The target is a DUF4276 family protein from Nitrospirillum: MRDCLFFVADSNIEFAIRGLFERRGVFNIIGCSPFSFDPKQDLAVARGQNDPGLYARAKDLIQPFHGTHGRIIIIMDEDWDGTPGQVKIEEQLNSHIEAAGWGAENGKAIVVTPEADNWIWSDSPHTAAALGWESFEQIRNWLNSQGMWPENMPKPPRPKEALERVLRLKCKPRSSSLYRSVAGKSSVKRCLDPSVELIFSTLREWFPLKN

The starting design is a 73-residue minibinder: QLPLSREQLERFRSQFQQMLQRFRAARARGGSGSEDSKFARNVIYNFAEFLERLYPGNPEIAEFVERLRRVLQ

Backbone model:
Amino acid sequence: MRDCLFFVADSNIEFAIRGLFERRGVFNIIGCSPFSFDPKQDLAVARGQNDPGLYARAKDLIQPFHGTHGRIIIIMDEDWDGTPGQVKIEEQLNSHIEAAGWGAENGKAIVVTPEADNWIWSDSPHTAAALGWESFEQIRNWLNSQGMWPENMPKPPRPKEALERVLRLKCKPRSSSLYRSVAGKSSVKRCLDPSVELIFSTLREWFPLKN
Amino acid sequence: QLPLSREQLERFRSQFQQMLQRFRAARARGGSGSEDSKFARNVIYNFAEFLERLYPGNPEIAEFVERLRRVLQ
């Protein structure tokens, strides 16, 4: 029985999780006791499904894994056509985890608001470099001049559109490897995304430090 | 290598039987091209592929996956 399965909606989330666990000292960064992680064995993508399909049928997608992993985290975006919103997605996915047999204390639904592209937007030199820019301040100022990042917001309100725009300016493709690079290097403390904080607090609860 | 117990192997057999029953029922209701039939096939295929990653080179897992692929044709 392995410790925890990460069951994710798409390859961008998959590569972000992979990048996170490639960090030296990742469990110290999270603040939890070490647990087993291997992307071949502990990271699965909802292949053949879109976000509405995962939302509707998560129980059937995850049920076969109940016998392979003691815990499960499901991660998907909030912002898709027909979305019922973050709260409803969380309620449904947590209900499906329970119906699949994990029990409420061994599973967690993580909904990224508005979408996982929000994870890219960490105020860090590593993020700027991954996007092909000299500094994060240059990115912020340019997006502000384009009407895409108001000064009073910690992240662009349309993170995917902002990402596509800055990559286009630098002639860089948008790829899942970007998510892996940013997750593997950028400052976690500067990540302002509640979904990352919820992942970490869940892992701390499940794999507490021993003192 | 992750060890495979006899109990875990029997659990996988039971799970695959349940998934096959759902696939056959969906096929009987709406045919091989129905959305429910396609979904049920996708669930089986994805789990079989994942088991091959958990137990690489295991002959019992390889036999399971091969048998499932024949049924899913």
């Amino acid at each position: 029985m392995r410790d925890c399965l990460f069951f994710v909606a798409d390859s961008n989330i998959e590569f972000a999780i992979r990048g996170l666990f490639e960090r030296r000292g990742v469990f110290n960064i999270i603040g939890c006791s070490p647990f087993s992680f291997d992307p071949k064995q502990d990271l699965a993508v909802a292949r053949g499904q879109n976000d509405p399909g995962l939302y509707a049928r998560a129980k059937d997608l995850i049920q076969p894994f109940h016998g392979t992993h003691g815990r499960i985290i499901i991660i998907m975006d909030e912002d898709w056509d027909g979305t019922p919103g973050q709260v409803k997605i969380e309620e449904q996915l947590n209900s499906h985890i329970e119906a699949a047999g994990w029990g409420a204390e061994n599973g967690k639904a993580i909904v990224v608001t508005p979408e996982a592209d929000n994870w890219i937007w960490s105020d860090s030199p590593h993020t700027a470099a991954a996007l092909g820019w000299e500094s994060f301040e240059q990115i912020r100022n340019w997006l502000n001049s384009q009407g895409m990042w108001p000064e009073n917001m910690p992240k662009p309100p349309r993170p995917k559109e902002a990402l596509e725009r800055v990559l286009r300016l630098k002639c860089k493709p948008r790829s899942s490897s970007l998510y892996r690079s940013v997750a593997g290097k950028s400052s976690v403390k500067r990540c302002l995304d509640p979904s990352v904080e919820l992942i970490f607090s869940t892992l701390r609860e499940w794999f507490p430090l021993k003192n | 290598q992750l060890p495979l117990s006899r109990e875990q192997l029997e659990r996988f057999r039971s799970q695959f039987q349940q998934m096959l029953q759902r696939f056959r029922a969906a096929r009987a209701r709406g045919g091989s091209g129905s959305e429910d039939s396609k979904f049920a096939r996708n669930v089986i295929y994805n789990f079989a592929e994942f088991l091959e990653r958990l137990y690489p080179g295991n002959p019992e897992i390889a036999e399971f996956v091969e048998r499932l692929r024949r049924v899913l044709q």

The site combines a helical stretch of the target, from Arg57 to Thr68, with nearby strand and loop residues including Arg2, Lys40, Gln41 and Arg47. The binder covers it with two helices and an N-terminal loop, and every replacement is in the binder. All structures and changes in binding here are predicted, not measured.

## Mutant 1: positions 2 and 15

In our computational screen, Leu2 to Asn with Gln15 to Thr is predicted to strengthen binding. In the binder's loop, leucine only rests against the target's Arg2, whereas asparagine hydrogen-bonds to Arg2 and Gln41, a plausible match for these polar neighbours. On helix 1, Thr15 settles against the target's Pro64, which glutamine only grazes. Either could help, and both carry forward into the running best.

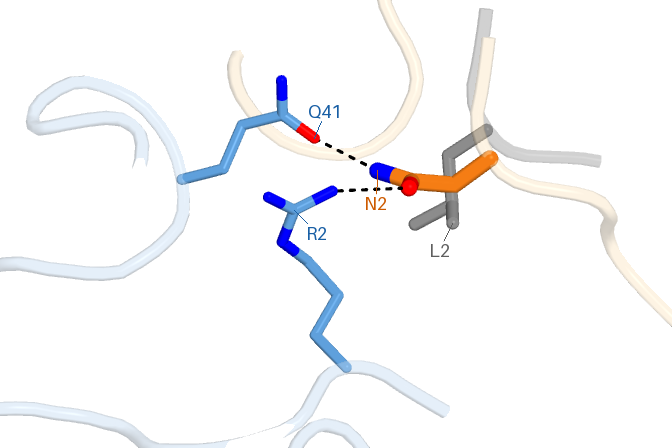
Leu2 to Asn beside the target's Arg2 and Gln41, with the old side chain gray, the new one orange and target residues blue. Here and below, any dashes link polar atoms that lie close in one sampled model; the description keeps to bonds found in a majority of the models.

## Mutant 2: positions 2, 47 and 54

The computed binding call for Asn2 to Ala, Phe47 to Val and Leu54 to Arg is a large loss. No reliable pose emerges, so we can only reason from the old contacts. Alanine cannot make Asn2's hydrogen bonds, valine offers the target's Pro64 and Phe65 less surface, and arginine brings charge to where leucine meets the target's Gln41 and Thr68.

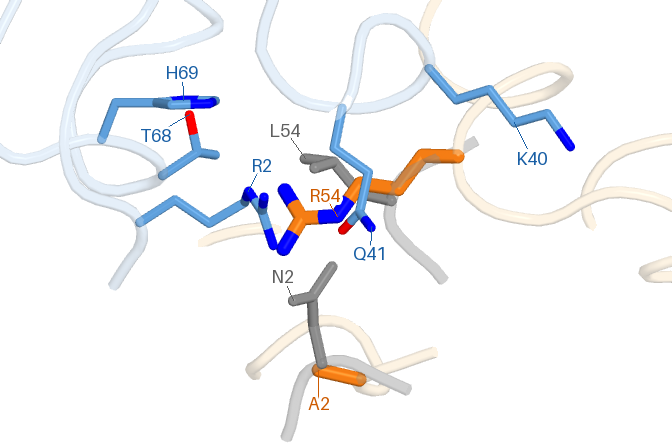
Leu54 to Arg and Asn2 to Ala, with the target's Arg2, Gln41 and Thr68.

## Mutant 3: positions 19 and 42

In simulations of the complex, the variant with Met19 to Ser and Asn42 to Asp is predicted to bind less favorably than the running best. Serine gives up methionine's contact with the target's Pro64. Asn42 hydrogen-bonds to the backbone of the target's Arg47, but aspartate hardly reaches it, perhaps because that bond needs the amide's hydrogen donor.

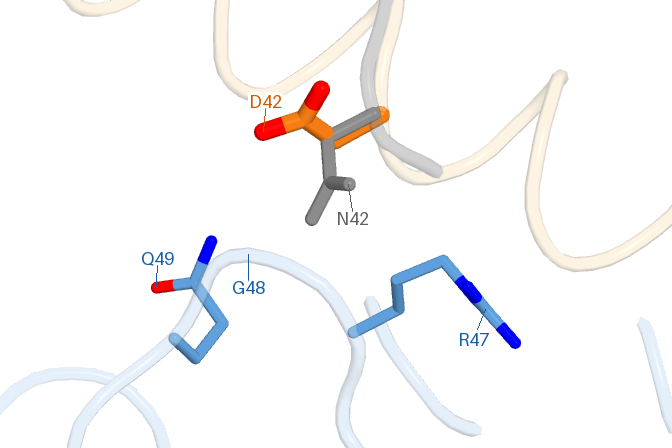
Asn42 to Asp beside the target's Arg47, Gly48 and Gln49.

## Mutant 4: positions 2 and 47

Asn2 to Gln with Phe47 to Ile is predicted to weaken binding sharply. The replacements look mild, yet the complex cannot be modelled with confidence. Glutamine may be too long for the loop's hydrogen bonds, or branched isoleucine may substitute poorly for a flat ring against the target's Pro64 and Phe65.

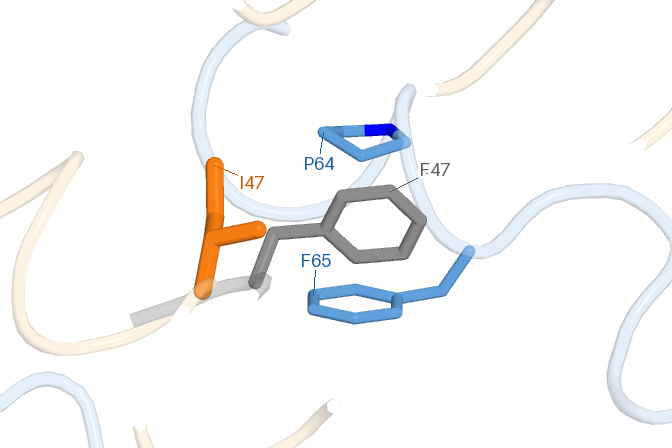
Phe47 to Ile beside the target's Pro64 and Phe65.

## Mutant 5: positions 11, 35 and 50

For Arg11 to Lys, Glu35 to Asp and Phe50 to Gln, the predicted call is a loss. Lys11 still bonds to the target's His66, and position 35 stays marginal. On helix 2, Phe50 lies among the target's Leu5, Gln41, Ala44, Phe65 and His69. Glutamine keeps Phe65 and bonds to the Gln41 backbone, but probably fills this partly nonpolar patch poorly. The binder's Asn46 and Arg53 also lose backbone hydrogen bonds.

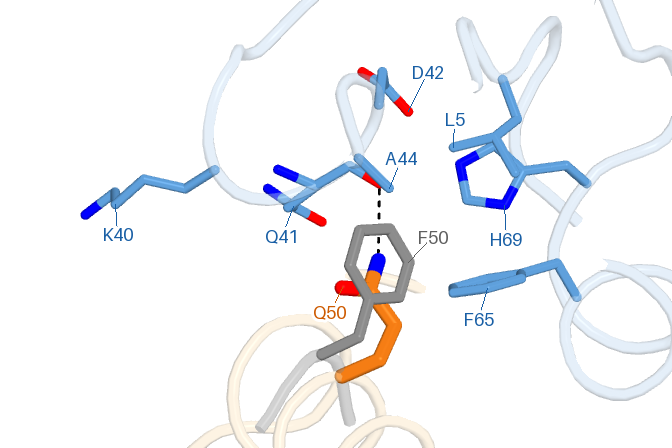
Phe50 to Gln among the target's Leu5, Gln41, Ala44, Phe65 and His69.

## Mutant 6: positions 11 and 39

The variant with Arg11 to Met and Phe39 to Glu is modelled to bind less favorably than the running best. Met11 trades a bond to the target's His66 backbone for packing against Gln63 and Pro64. Phe39 spans the target's Gln49, Arg57, Asp60 and Leu61, whereas glutamate meets only Gly48, possibly repelled by Asp60. The salt bridge from the binder's Asp36 to the target's Arg57 also disappears.

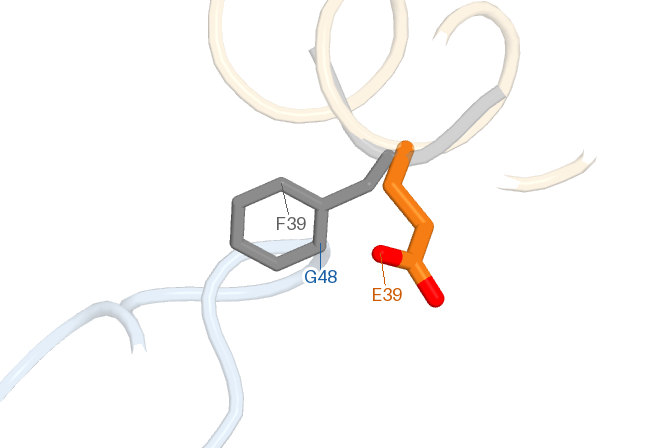
Phe39 to Glu near the target's Gly48, with the old binder laid onto the new pose.

## Mutant 7: positions 42, 47 and 50

In our screen, Asn42 to Leu, Phe47 to Tyr and Phe50 to Leu are together predicted to weaken binding. Leu42 touches the target's Arg47 loop but cannot hydrogen-bond through its side chain, and the binder's Asn46 loses its bond there too. Tyr47 keeps the target's Pro64 but not Phe65, while Leu50 shifts toward Thr68 and away from Leu5, Gln41 and Ala44. Any of these could contribute.

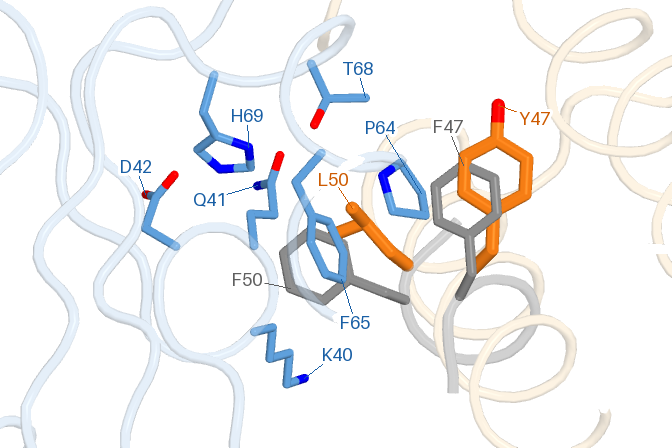
Phe50 to Leu and Phe47 to Tyr, with the target's Gln41, Pro64, Phe65, Thr68 and His69.

## Mutant 8: positions 11, 15 and 54

The computed call for Arg11 to Tyr, Thr15 to Trp and Leu54 to Ile is a gain. Where arginine bonds to the target's His66 backbone, tyrosine bonds to the Gln63 backbone and lies across Pro64, His66 and Gly67. Trp15 extends threonine's contact with Pro64 to Gln63. Broad rings plausibly suit this surface, since proline and glycine leave room for close packing. Ile54 keeps the target's Gln41 but leaves Thr68, and the binder's Met19 leaves Pro64. All three replacements carry forward into the new running best, though none is tested alone.

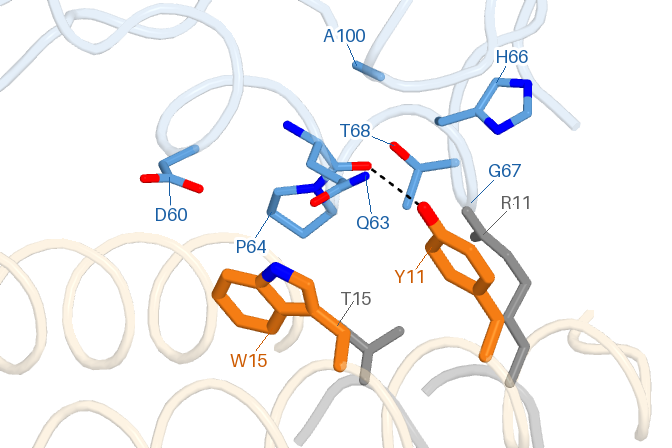
Arg11 to Tyr and Thr15 to Trp, with the target's Gln63, Pro64, His66 and Gly67.

## Mutant 9: positions 8, 15 and 53

In simulations, the variant with Gln8 to Val, Trp15 to Ile and Arg53 to Gln is predicted to bind far less favorably than the running best. Its placement is uncertain. Valine cannot replace Gln8's bond to the target's Gly67 backbone, isoleucine is much smaller than tryptophan, and glutamine may fall short of the target's Lys40 backbone, which Arg53 reaches.

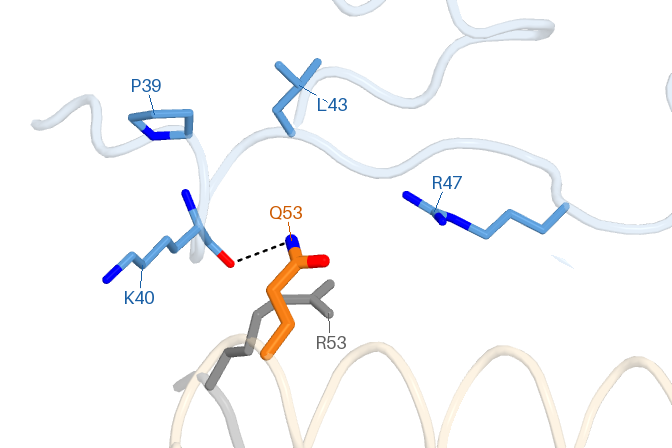
Arg53 to Gln near the target's Lys40, Leu43 and Arg47.

## Mutant 10: positions 12, 47 and 51

Phe12 to Tyr, Phe47 to Leu and Leu51 to Asp are predicted to weaken binding greatly. No dependable pose results. All three original side chains touch the target's Thr68, Leu51 only lightly, so adding a hydroxyl and a charge while removing a ring may disrupt a shared nonpolar cluster.

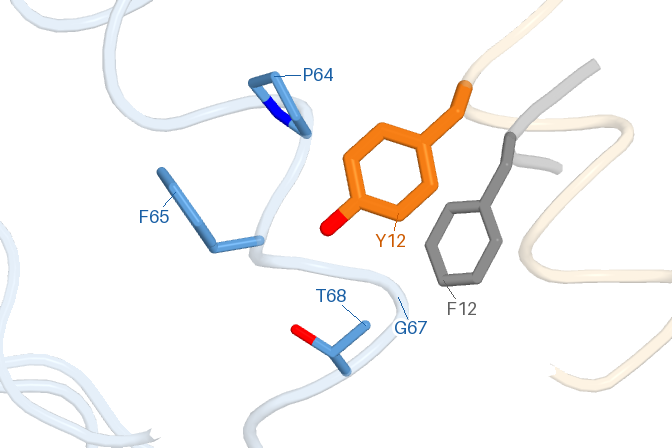
Phe12 to Tyr near the target's Gly67 and Thr68.

## Mutant 11: positions 12, 36 and 50

For Phe12 to Trp, Asp36 to Asn and Phe50 to Gln, the predicted call is a large loss. The model cannot place the binder reliably. Tryptophan may crowd the target's Gly67 and Thr68, neutral asparagine cannot form the salt bridge to Arg57, and glutamine again takes away the ring beside Phe65.

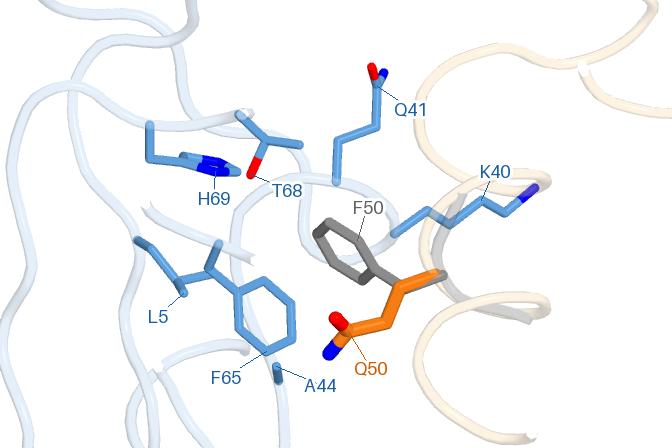
Phe50 to Gln near the target's Gln41, Phe65 and His69, with the variant laid onto the earlier design's pose.

## Mutant 12: positions 39 and 47

The variant with Phe39 to Tyr and Phe47 to Ile is modelled to bind far less favorably than the running best. Tyr39 gains hydrogen bonds to the target's Asp60 and Arg57 backbone but stops packing against Gln49 and Leu61. Ile47 keeps Pro64 and Phe65 but loses Thr68, and the binder's Asn2 lets go of the target. New hydrogen bonds evidently do not guarantee a better prediction.

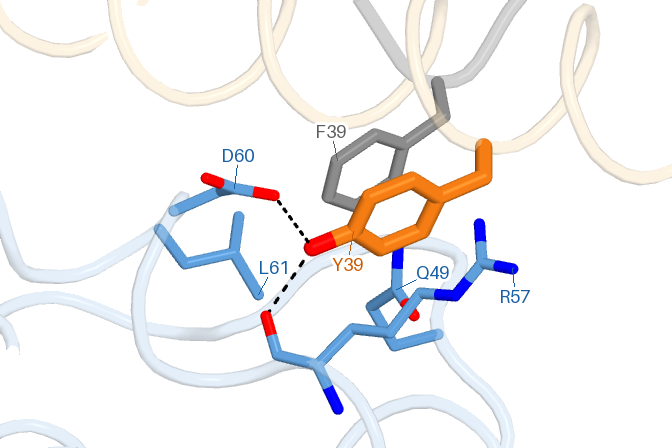
Phe39 to Tyr among the target's Gln49, Arg57, Asp60 and Leu61.

## Mutant 13: positions 11, 47 and 54

In our screen, Tyr11 to Arg, Phe47 to Lys and Ile54 to Phe are predicted to weaken binding severely. There is no trustworthy pose to inspect. A lysine charge against the target's nonpolar Pro64 and Phe65 is a likely cost, though losing the tyrosine ring or adding bulk beside the target's Gln41 could also matter.

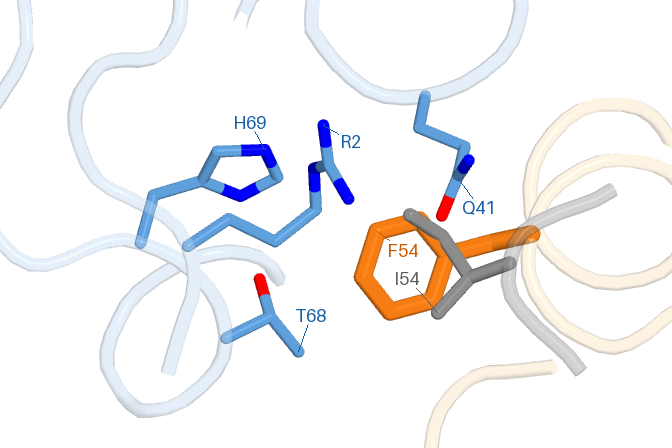
Ile54 to Phe near the target's Arg2, Gln41, Thr68 and His69.

## Mutant 14: positions 11, 15 and 54

The computed call for Tyr11 to Arg, Trp15 to Glu and Ile54 to Leu is a loss. Arg11 merely brushes the target's His66 and Gly67, Glu15 keeps only Pro64, and the binder's Gln8 and Phe12 lose Gly67. Leu54 regains the target's Thr68 and Met19 returns to Pro64, apparently without compensating. This supports the value of the helix 1 rings without separating them.

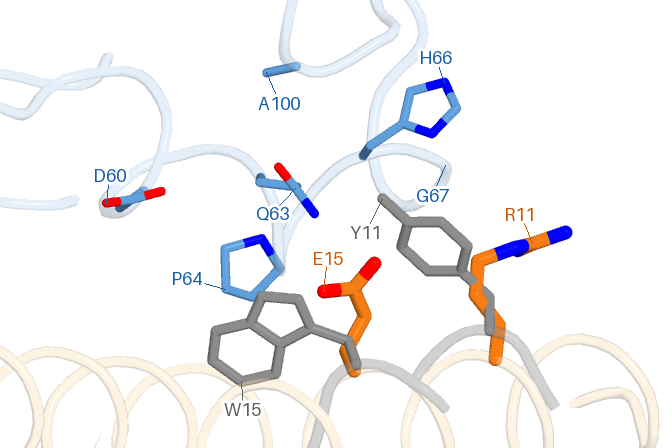
Tyr11 to Arg and Trp15 to Glu, with the target's Gln63, Pro64, His66 and Gly67.

## Mutant 15: positions 8 and 12

In simulations, the variant with Gln8 to Gly and Phe12 to Met is expected to bind much less favorably than the running best. Glycine forfeits the hydrogen bond to the target's Gly67 backbone and may loosen helix 1. Methionine keeps the target's Thr68 but not Gly67, and the binder's Asn2 again detaches from Arg2 and Gln41.

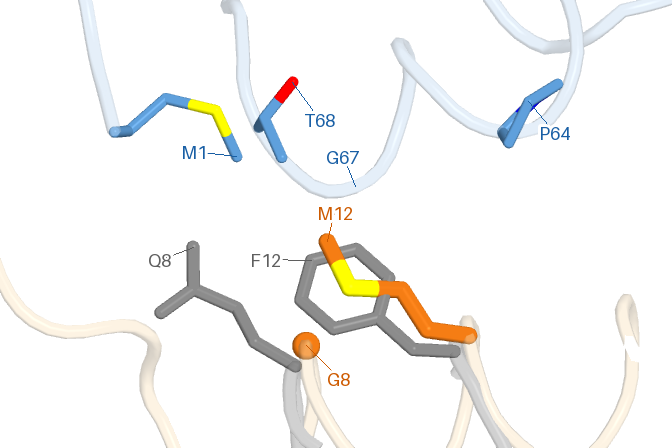
Phe12 to Met and Gln8 to Gly beside the target's Gly67 and Thr68.

## Mutant 16: positions 11, 43 and 47

Tyr11 to Trp, Val43 to Gly and Phe47 to Tyr are predicted to weaken binding substantially. Trp11 bonds to the target's Pro64 backbone but loses tyrosine's broad packing, and Tyr47 loses the target's Thr68. Position 43 has little contact either way, so any cost of glycine may come from destabilizing helix 2. The binder's Asn42 also moves its backbone bond from the target's Arg47 to Gly48.

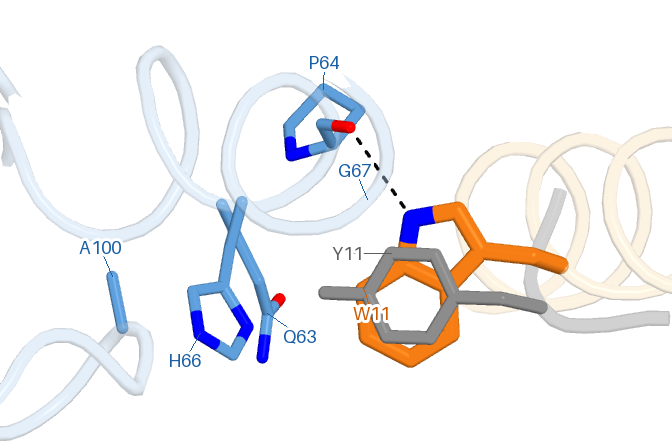
Tyr11 to Trp beside the target's Gln63, Pro64, His66 and Gly67.

## What this target wants

The best design overall is mutant 8: QNPLSREQLEYFRSWFQQMLQRFRAARARGGSGSEDSKFARNVIYNFAEFLERIYPGNPEIAEFVERLRRVLQ

It carries Asn2, Tyr11, Trp15 and Ile54, has a confidently modelled interface, and is predicted to bind far better than the start.

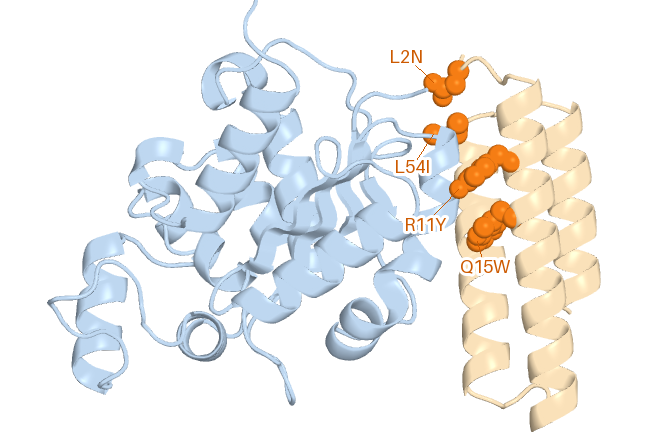
The final complex, with the target pale blue, the binder pale orange and side chains that differ from the start as orange spheres.

The predictions favor aromatic cover along the target's helical stretch: Tyr11, Phe12 and Trp15 over Gln63 to Thr68, Phe39 beside Leu61, and Phe47 and Phe50 against Phe65. Every mutant that replaces one of these phenylalanines fares worse, although always with other replacements present.

Around that core, they favor amides at binder positions 2, 8, 42 and 46 for hydrogen bonds, mostly to the target's backbone. Arg53 reaches the target's Lys40 backbone, while Arg22 and Asp36 pair with its Asp60 and Arg57. The predictions argue against shrinking the rings or making them more polar, putting charge into nonpolar patches, introducing glycine into the helices, and making changes that dislodge Asn2.